# Editing an antibody Fv against a Fusarium ASCH domain-containing protein

The target is an ASCH domain-containing protein from Fusarium: MSPSKTRAPRVETDVLLAIKPDHLANIISREKNHEYRKYRPKDGVLRLWLFETGSGGGCSSITHIAVIPPSTRHEPGSVPIEPFGIDNEDFNAGRKESKYGYPILELYELMNPVTLNEMKTRWSMGGAPMGWQYVASDL

The starting Fv, numbered sequentially along each chain, is: VH: EVQLVESGGGLVKPGGSLKLSCAASGFTFSSYWMSWVRQTPEKRLEWVATISQGSGSTSYPDSVKGRFTISRDNAKNTLYLQMSSLRSEDTAMYYCAREGSRSDYWGQGTLVTVSS VL: DIEMTQSHKFMSTSVGDRVSITCKASQDIYKQLAWYQQKPGQSPKLLLYSARHRATGVPDRFTGSGSGTDFTFTISSVNAEDLAVYYCQQRLKFPLTFGGGTKVEIK

Predicted structure:
């Protein structure tokens, strides 16, 4: 242990992403095969921890981890036509506000979802995650 | 034209092993999740295995977990199912399936018969 | 595991009639349901995904509805080539599971 030398950096490979239950269901079924963002995600982001929000009957828990490419960030017009997926055509046509897209390569379901209460008590979070945030390395 | 051609089925004794292959053409194989689905003599459809495009995610139902292994070779456009410890209830037509929303596609199948 | 139930094993109909097939999920699957058609001697083919969207090349007479646990597949005007077994499948959760099938017979 070397706590006096440096503090642990943020884990820039892992991002916590809040997602509505019906949108998450589209990812789980693989009908949605890309994630689209307004701003370019940093190279090296590899894993999205998917927090299912409470709206629409969701469980307010992290339920899945998605894997994305380390550097592939598509711009409008460059997402492959196949496999077809939700929003791919609209993104390529410039009809979305999003400027960058990347494929969801892998999806892992957690055996034990991490509840919002567990996140608040063990990870010192003040409330439900809102959108995109980096995961702290001491989690 | 999308094609999925299964092979490797046949007659095997209980406890035996078989390796199924599925040759894919007409699409970018490495971009799709792939599955094996079987149809029993009673015409029930049963999902058998799924593999992600990069092989990082594999999933199986409890009925085959530990006995069957799904794998793929993206350079050869080929999907595999290694079956071991075969039982009579594994008798079925085995289909190779490309997963997709509106472009899901199933091959013609290969018959596996497990009988003494 | 999510159990998928198709309560009718057989349905008899005539060309031009409307036929509806039901599928019930043992728990909420949102809209994550597919319908397959299997004609005699053929492999299953996808007709509908996300409960109501037609797959590529599927004719307008095939429609679907429902969300949550109760789903309906409808052929608005049956053709002779629609003789087949129709299966529902939930796509929300592994293990992926199918209904037992409903055979549509043409009088």
């Amino acid at each position: 242990m070397s706590p006096s030398k440096t503090r642990a950096p943020r884990v820039e490979t892992d991002v916590l992403l809040a997602i509505k239950p019906d949108h998450l269901a589209n990812i789980i079924s693989r009908e949605k095969n890309h994630e689209y963002r307004k701003y370019r995600p940093k190279d090296g982001v590899l894993r999205l921890w998917l927090f299912e929000t409470g709206s629409g009957g969701g469980c307010s828990s992290i339920t899945h981890i998605a894997v994305i490419p380390p550097s592939t960030r598509h711009e409008p017009g460059s997402v492959p036509i196949e496999p077809f997926g939700i929003d791919n055509e609209d993104f390529n046509a410039g009809r979305k506000e999003s400027k960058y897209g990347y494929p969801i390569l892998e999806l892992y379901e957690l055996m034990n979802p991490v509840t919002l209460n567990e996140m608040k008590t063990r990870w010192s979070m003040g409330g439900a995650p809102m959108g995109w945030q980096y995961v702290a390395s001491d989690l | 034209e999308v094609q999925l051609v299964e092979s490797g089925g046949g007659l095997v004794k209980p406890g035996g092993s078989l390796k199924l292959s599925c040759a894919a053409s007409g699409f970018t194989f490495s971009s799709y999740w792939m599955s094996w689905v079987r149809q029993t003599p009673e015409k029930r459809l049963e999902w058998v295995a799924t593999i992600s495009q990069g092989s990082g995610s594999t999933s199986y139902p409890d009925s085959v977990k530990g006995r069957f292994t799904i794998s793929r070779d993206n350079a050869k456009n080929t999907l595999y199912l290694q079956m071991s410890s075969l039982r009579s209830e594994d008798t079925a037509m085995y289909y190779c399936a490309r997963e997709g929303s509106r472009s899901d596609y199933w091959g013609q199948g290969t018959l596996v018969t497990v009988s003494s | 595991d999510i159990e998928m139930t198709q309560s009718h094993k057989f349905m008899s109909t005539s060309v031009g009639d409307r036929v509806s097939i039901t599928c019930k999920a043992s728990q909420d699957i949102y809209k994550q349901l597919a319908w397959y058609q299997q004609k005699p001697g053929q492999s299953p083919k996808l007709l509908l995904y996300s409960a109501r969207h037609r797959a590529t090349g599927v004719p307008d007479r095939f429609t679907g509805s429902g969300s949550g646990t109760d789903f309906t597949f409808t052929i608005s005007s049956v053709n002779a080539e629609d003789l087949a077994v129709y299966y529902c499948q939930q796509r929300l959760k592994f293990p992926l599971t199918f209904g037992g099938g409903t055979k549509v017979e043409i009088k």

All structures and effects described here are computed, not measured, and come from comparing predicted interfaces.

## Heavy Gly56→Leu

Heavy Gly56, in CDR-H2, hydrogen-bonds through its backbone to target Glu106 and Tyr108. The leucine variant is likely to bind about as well as the parent, the best design so far, and is set aside. Leucine packs against Glu106 but lacks both bonds, suggesting an even trade.

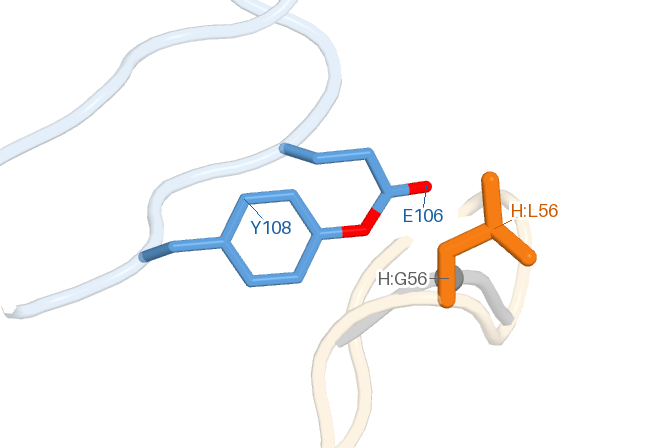
Heavy Gly56→Leu beside target Glu106 and Tyr108, with the old residue gray, the new one orange and the target's residues blue. These views use one predicted model apiece and draw its polar contacts as dashes; the discussion ignores those that don't recur across predictions.

## Light Tyr30→Arg

Light Tyr30, in CDR-L1, rests against target Pro21 and Ala25. With arginine here, the complex is predicted to be tighter than the parent's, and the edit is kept. Arginine gives up Ala25 but retains Pro21, adding a salt bridge to target Asp22 and a hydrogen bond to the backbone of target Gly56. Its long stem and charged tip probably suit a patch that offers both nonpolar surface and polar partners.

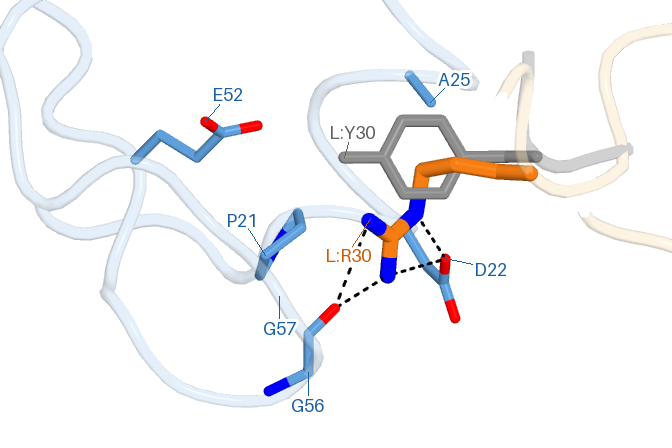
Light Tyr30→Arg among target Pro21, Asp22, Ala25 and Gly56.

## Heavy Gln53→Asp

Heavy Gln53, in CDR-H2, lies against target Leu105. Predicted binding is severely impaired in the aspartate variant, and the parent stands. No reliable bound arrangement emerges, so any explanation is tentative: the shorter side chain may lose the packing while bringing negative charge near target Glu106.

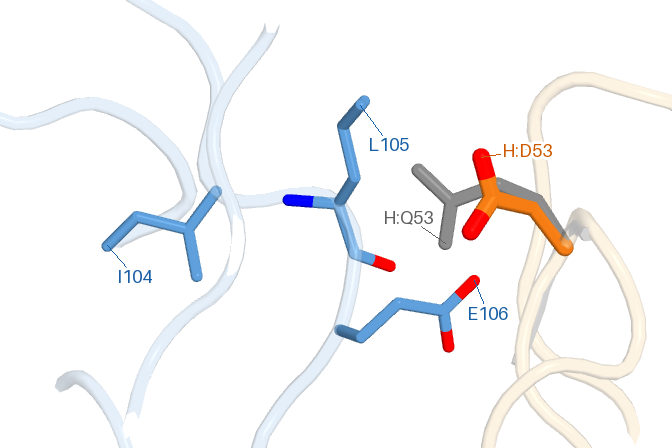
Heavy Gln53→Asp laid onto the parent's pose, near target Ile104, Leu105 and Glu106.

## Heavy Ser103→Lys

Heavy Ser103, in CDR-H3, only grazes target Phe84. Against the target, the lysine variant is predicted to perform on par with the parent and is not retained. Lysine finds no lasting partner, so this position appears to contribute little with either residue.

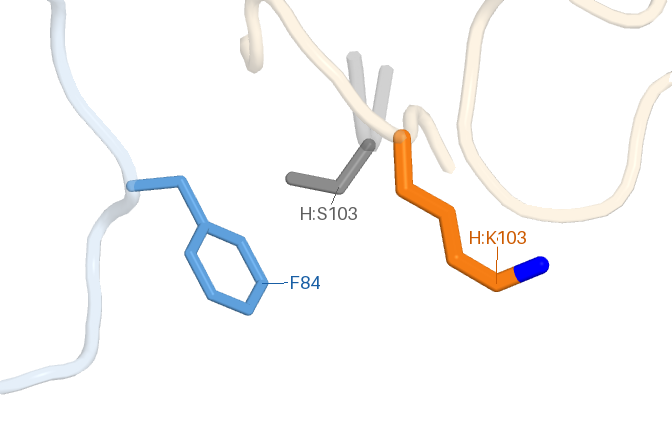
Heavy Ser103→Lys near target Phe84.

## Heavy Ser52→Gly

Heavy Ser52, in CDR-H2, hydrogen-bonds to target Glu106. With glycine in its place, binding is expected to increase, and this variant becomes the parent.

Glycine itself merely brushes target Leu105 and Glu106, but its neighbours gain. Heavy Trp33 now packs against Leu105 and hydrogen-bonds to its backbone, while heavy Gln53 bonds to target Arg30. Heavy Ser31 loses its packing with target Pro83, and heavy Glu99 its salt bridge to target Arg30. Removing the side chain plausibly lets the heavy chain settle against the target strand in a way that outweighs these losses.

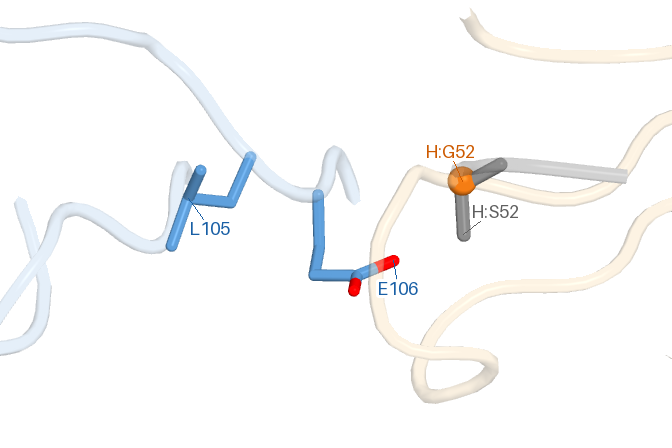
Heavy Ser52→Gly beside target Leu105 and Glu106.

## Heavy Gln53→Asp alongside Gly52

Heavy Gln53 now hydrogen-bonds to target Arg30 and meets target Leu105 through both packing and a backbone-to-backbone bond. Aspartate seems to diminish predicted affinity sharply here too, and is dropped. The complex again cannot be modelled with confidence. Although aspartate could in principle pair with arginine, it may be too short to replace glutamine and poorly tolerated near target Glu106.

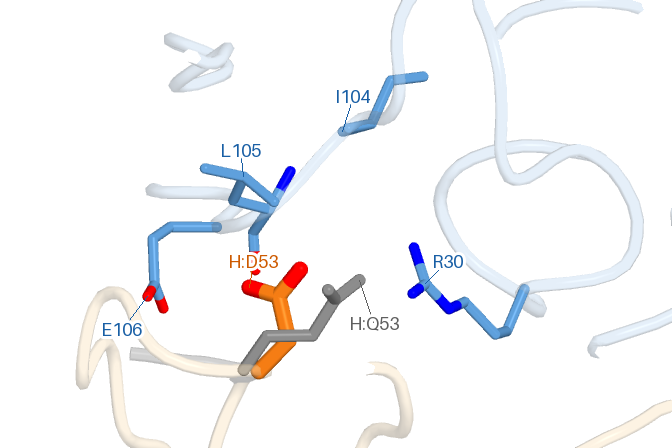
Heavy Gln53→Asp laid onto the parent's pose, with target Arg30, Leu105 and Glu106.

## Heavy Gln53→Gly / heavy Arg98→Lys / light Leu92→Ser

Heavy Gln53 links target Arg30 and Leu105, heavy Arg98 in CDR-H3 skims target Glu82, and light Leu92 in CDR-L3 leans on target Ala25. The variant is likely to bind far less avidly than the parent, which is retained.

The Fv shifts. Its glycine only skims target Leu105 and Glu106, its serine grazes target Ile28, and its lysine has no stable contact. Heavy Trp33 loses its hold on Leu105, and light Tyr49 leaves target Glu31. Trimming two packing side chains may unseat the binder, though no single edit can be blamed.

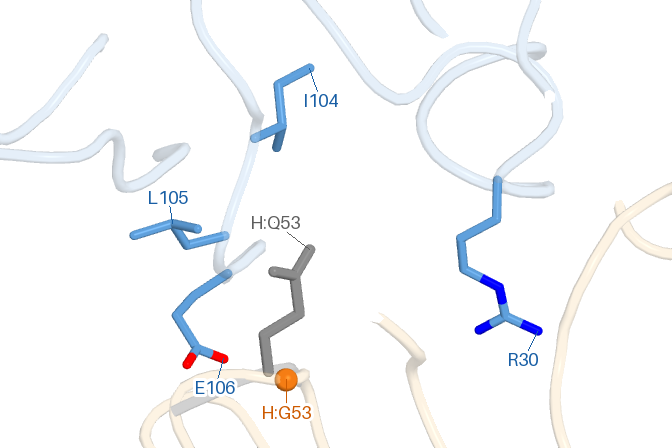
Heavy Gln53→Gly with target Arg30, Ile104, Leu105 and Glu106.

## Heavy Trp33→Glu / Gly52→Lys / Gly54→Lys

Heavy Trp33, in CDR-H1, spans target Arg30 and Leu105 through Leu107. Heavy Gly52 brushes the same strand, and the backbone of heavy Gly54 bonds to target Glu106. The variant's complex is predicted to be much looser, so the parent stays.

The Fv docks differently: heavy Glu33 meets target Met111, heavy Lys52 lies against target Asp138, and heavy Lys54 engages target Tyr108 and forms a salt bridge with Glu106. These contacts apparently cannot offset losing a broad aromatic ring and crowding two glycine sites, although the effects are not separated.

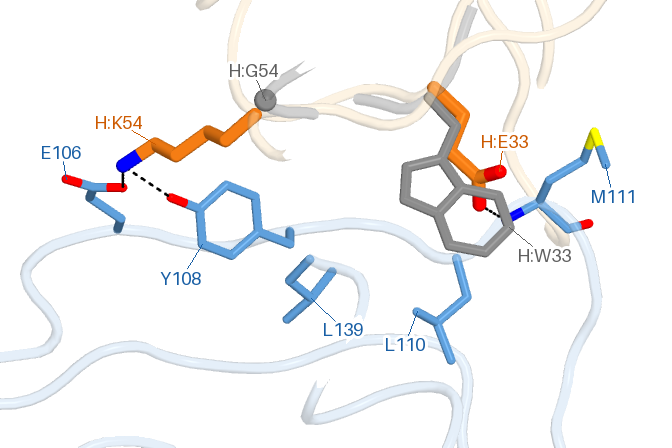
Heavy Trp33→Glu / Gly54→Lys near target Glu106, Tyr108 and Met111, with the parent laid onto the variant's pose.

## Light Arg52→Ser

Light Arg52, in CDR-L2, has no persistent contact with the target. Modelled binding is essentially unchanged with serine, and the edit is left behind. Serine makes no steady contact either, as expected of a position outside the interface.

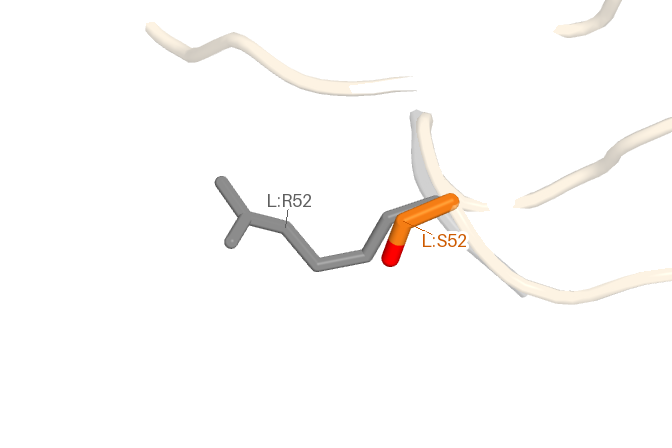
Light Arg52→Ser, with no target residue close enough to draw.

## Heavy Tyr32→Lys / heavy Arg102→Thr / light Ser50→Leu

Heavy Tyr32, in CDR-H1, hydrogen-bonds to target Glu82 and packs against Pro83. Heavy Arg102, in CDR-H3, lies on target Phe84, while light Ser50, in CDR-L2, bonds to target Glu31. The variant is predicted to perform far worse than the parent and is discarded. Its placement on the target is uncertain. The edits may jointly strip packing from one target loop and a hydroxyl partner from another, but their individual costs are unknown.

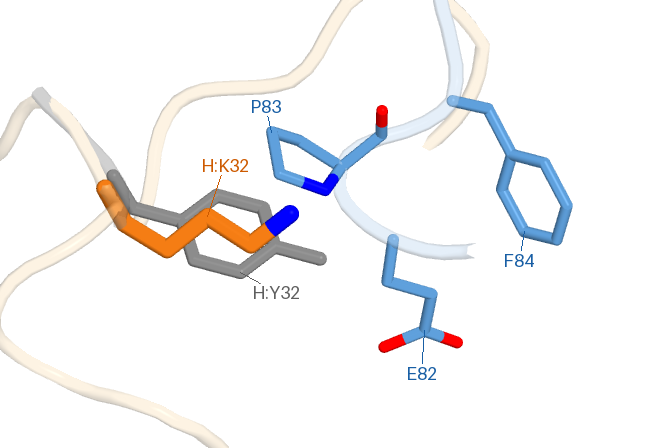
Heavy Tyr32→Lys laid onto the parent's pose, beside target Glu82, Pro83 and Phe84.

## Heavy Ser55→Gly

Heavy Ser55, in CDR-H2, makes only glancing contact with target Glu106. With glycine, binding is expected to stay level, and the parent is kept. The glycine backbone gains a hydrogen bond to Glu106, seemingly too little to matter alone.

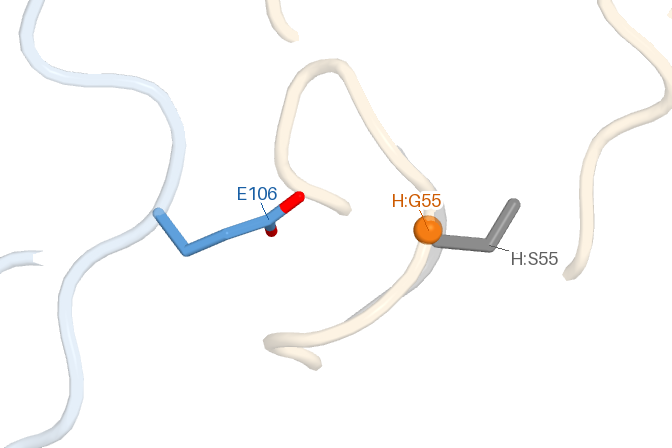
Heavy Ser55→Gly beside target Glu106.

## Heavy Ser55→Gly / Gly56→Leu / Ser101→Gly

Heavy Ser55 grazes target Glu106, the heavy Gly56 backbone bonds to target Glu106 and Tyr108, and heavy Ser101 in CDR-H3 packs against target Glu31. Together the edits seem to enhance predicted affinity, and all three are carried forward.

Heavy Gly55 and Leu56 both offer backbone hydrogen bonds to Glu106, and the leucine also packs against it. Heavy Gly101 only brushes target Arg30 and Glu31, while heavy Glu99 gains packing against that arginine. The two CDR-H2 edits were each neutral alone, Gly56→Leu on an earlier parent. The gain could therefore reflect their cooperation, the change at heavy position 101, or both.

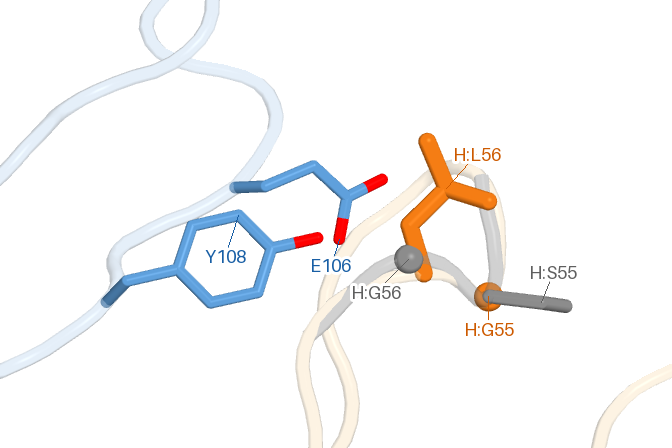
Heavy Ser55→Gly / Gly56→Leu beside target Glu106 and Tyr108.

## Light Tyr49→Phe

Light Tyr49, a framework residue, rests on target Glu31. The phenylalanine variant is likely to bind about as well as the parent and is not adopted. The ring keeps the same contact, suggesting that the hydroxyl is dispensable.

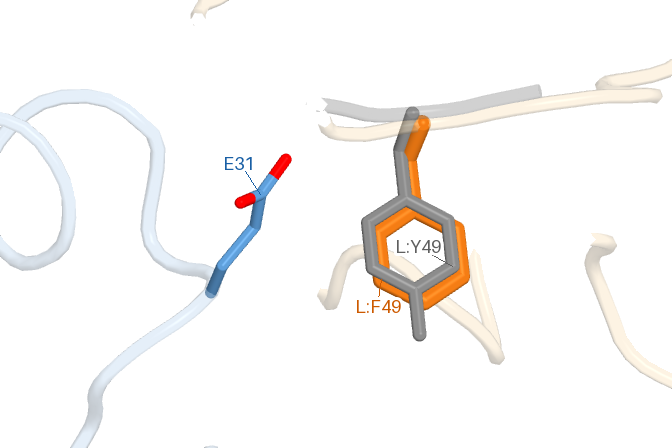
Light Tyr49→Phe beside target Glu31.

## Heavy Gly52→Ser

Heavy Gly52 lightly touches target Leu105 and Glu106. With serine restored, the complex is predicted to be looser, so glycine stays. Serine regains its bond to Glu106, heavy Ser31 returns to target Pro83, and heavy Gln53 bonds to the backbone of target Ile104. However, heavy Trp33 loses Leu105, and Gln53 loses target Arg30. This reversal supports the inference that room for the neighbours is worth more than serine's own hydrogen bond.

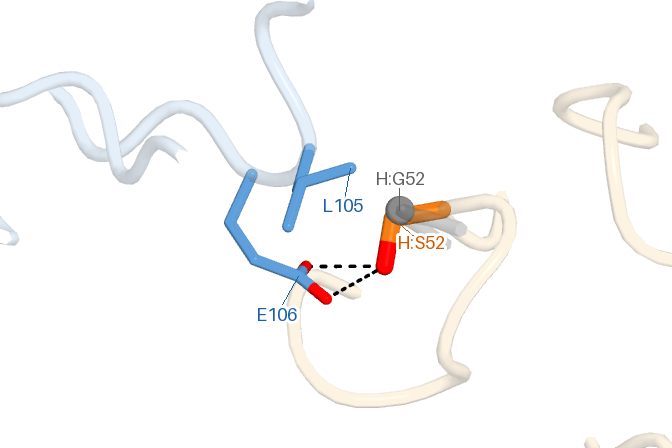
Heavy Gly52→Ser beside target Leu105 and Glu106.

## Heavy Leu56→Gly / heavy Ser57→Asp / light Arg30→Thr

Heavy Leu56 and Ser57 both pack against and hydrogen-bond to target Glu106, and Ser57 also engages target Tyr108 and the Leu107 backbone. Light Arg30 contacts target Pro21, Asp22 and Gly56. Computed binding is greatly impaired in the variant, and the parent stands. No dependable complex is obtained. Aspartate may repel Glu106, and threonine cannot form the salt bridge to Asp22, but neither explanation is tested alone.

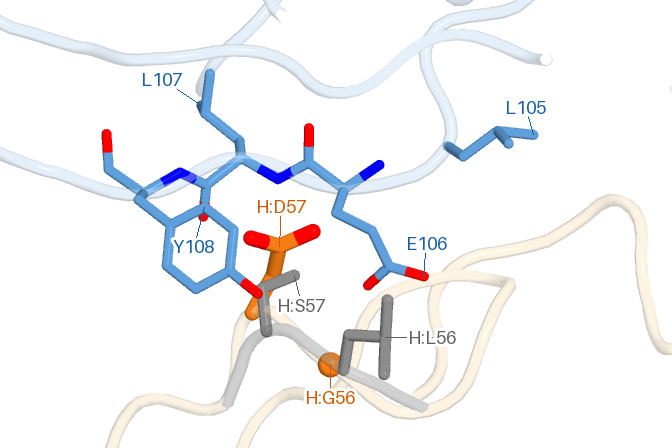
Heavy Leu56→Gly / Ser57→Asp laid onto the parent's pose, along target Leu105 through Tyr108.

## The final design and what the target favors

The best design carries heavy Ser52→Gly / Ser55→Gly / Gly56→Leu / Ser101→Gly and light Tyr30→Arg. Its interface is modelled with confidence, and it is predicted to bind far better than the starting Fv.

Its sequence is: VH: EVQLVESGGGLVKPGGSLKLSCAASGFTFSSYWMSWVRQTPEKRLEWVATIGQGGLSTSYPDSVKGRFTISRDNAKNTLYLQMSSLRSEDTAMYYCAREGGRSDYWGQGTLVTVSS VL: DIEMTQSHKFMSTSVGDRVSITCKASQDIRKQLAWYQQKPGQSPKLLLYSARHRATGVPDRFTGSGSGTDFTFTISSVNAEDLAVYYCQQRLKFPLTFGGGTKVEIK

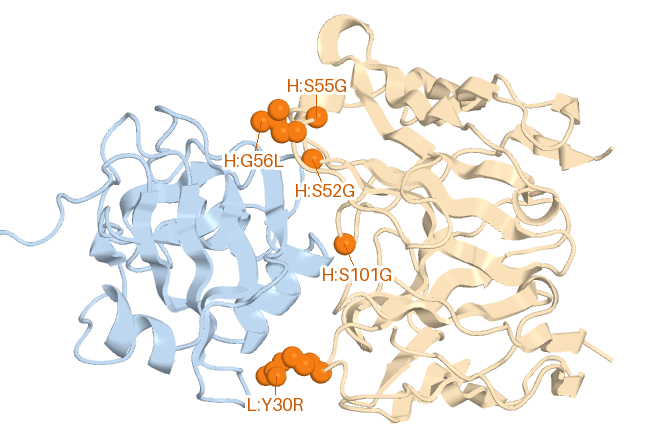
The final complex, with the target pale blue, the binder pale orange and side chains that differ from the start as orange spheres.

The predictions favor a close fit to the target strand from Leu105 to Tyr108. Heavy residues 54 to 57 surround target Glu106 with backbone hydrogen bonds, aided by a small hydroxyl side chain at 57. A broad aromatic ring at heavy 33 and a long, neutral amide at heavy 53 link this strand to target Arg30, and glycine at heavy 52 appears to give them room. Heavy Gly55, Leu56 and Gly101 are favored as a set.

On the light chain, a long cationic side chain at 30 suits target Asp22, while Gln32 hydrogen-bonds along the same target helix. Light Ser50 and a ring at light 49 meet target Glu31. Heavy Tyr32 and Arg102 cover target Pro83 and Phe84, though neither was edited alone.

The predictions disfavor aspartate at heavy 53 and even a side chain as small as serine at heavy 52. Combined edits also suggest avoiding acids at heavy 33 and 57, and removing several packing groups at once. A new hydrogen bond or salt bridge is best judged by what happens to the contacts around it.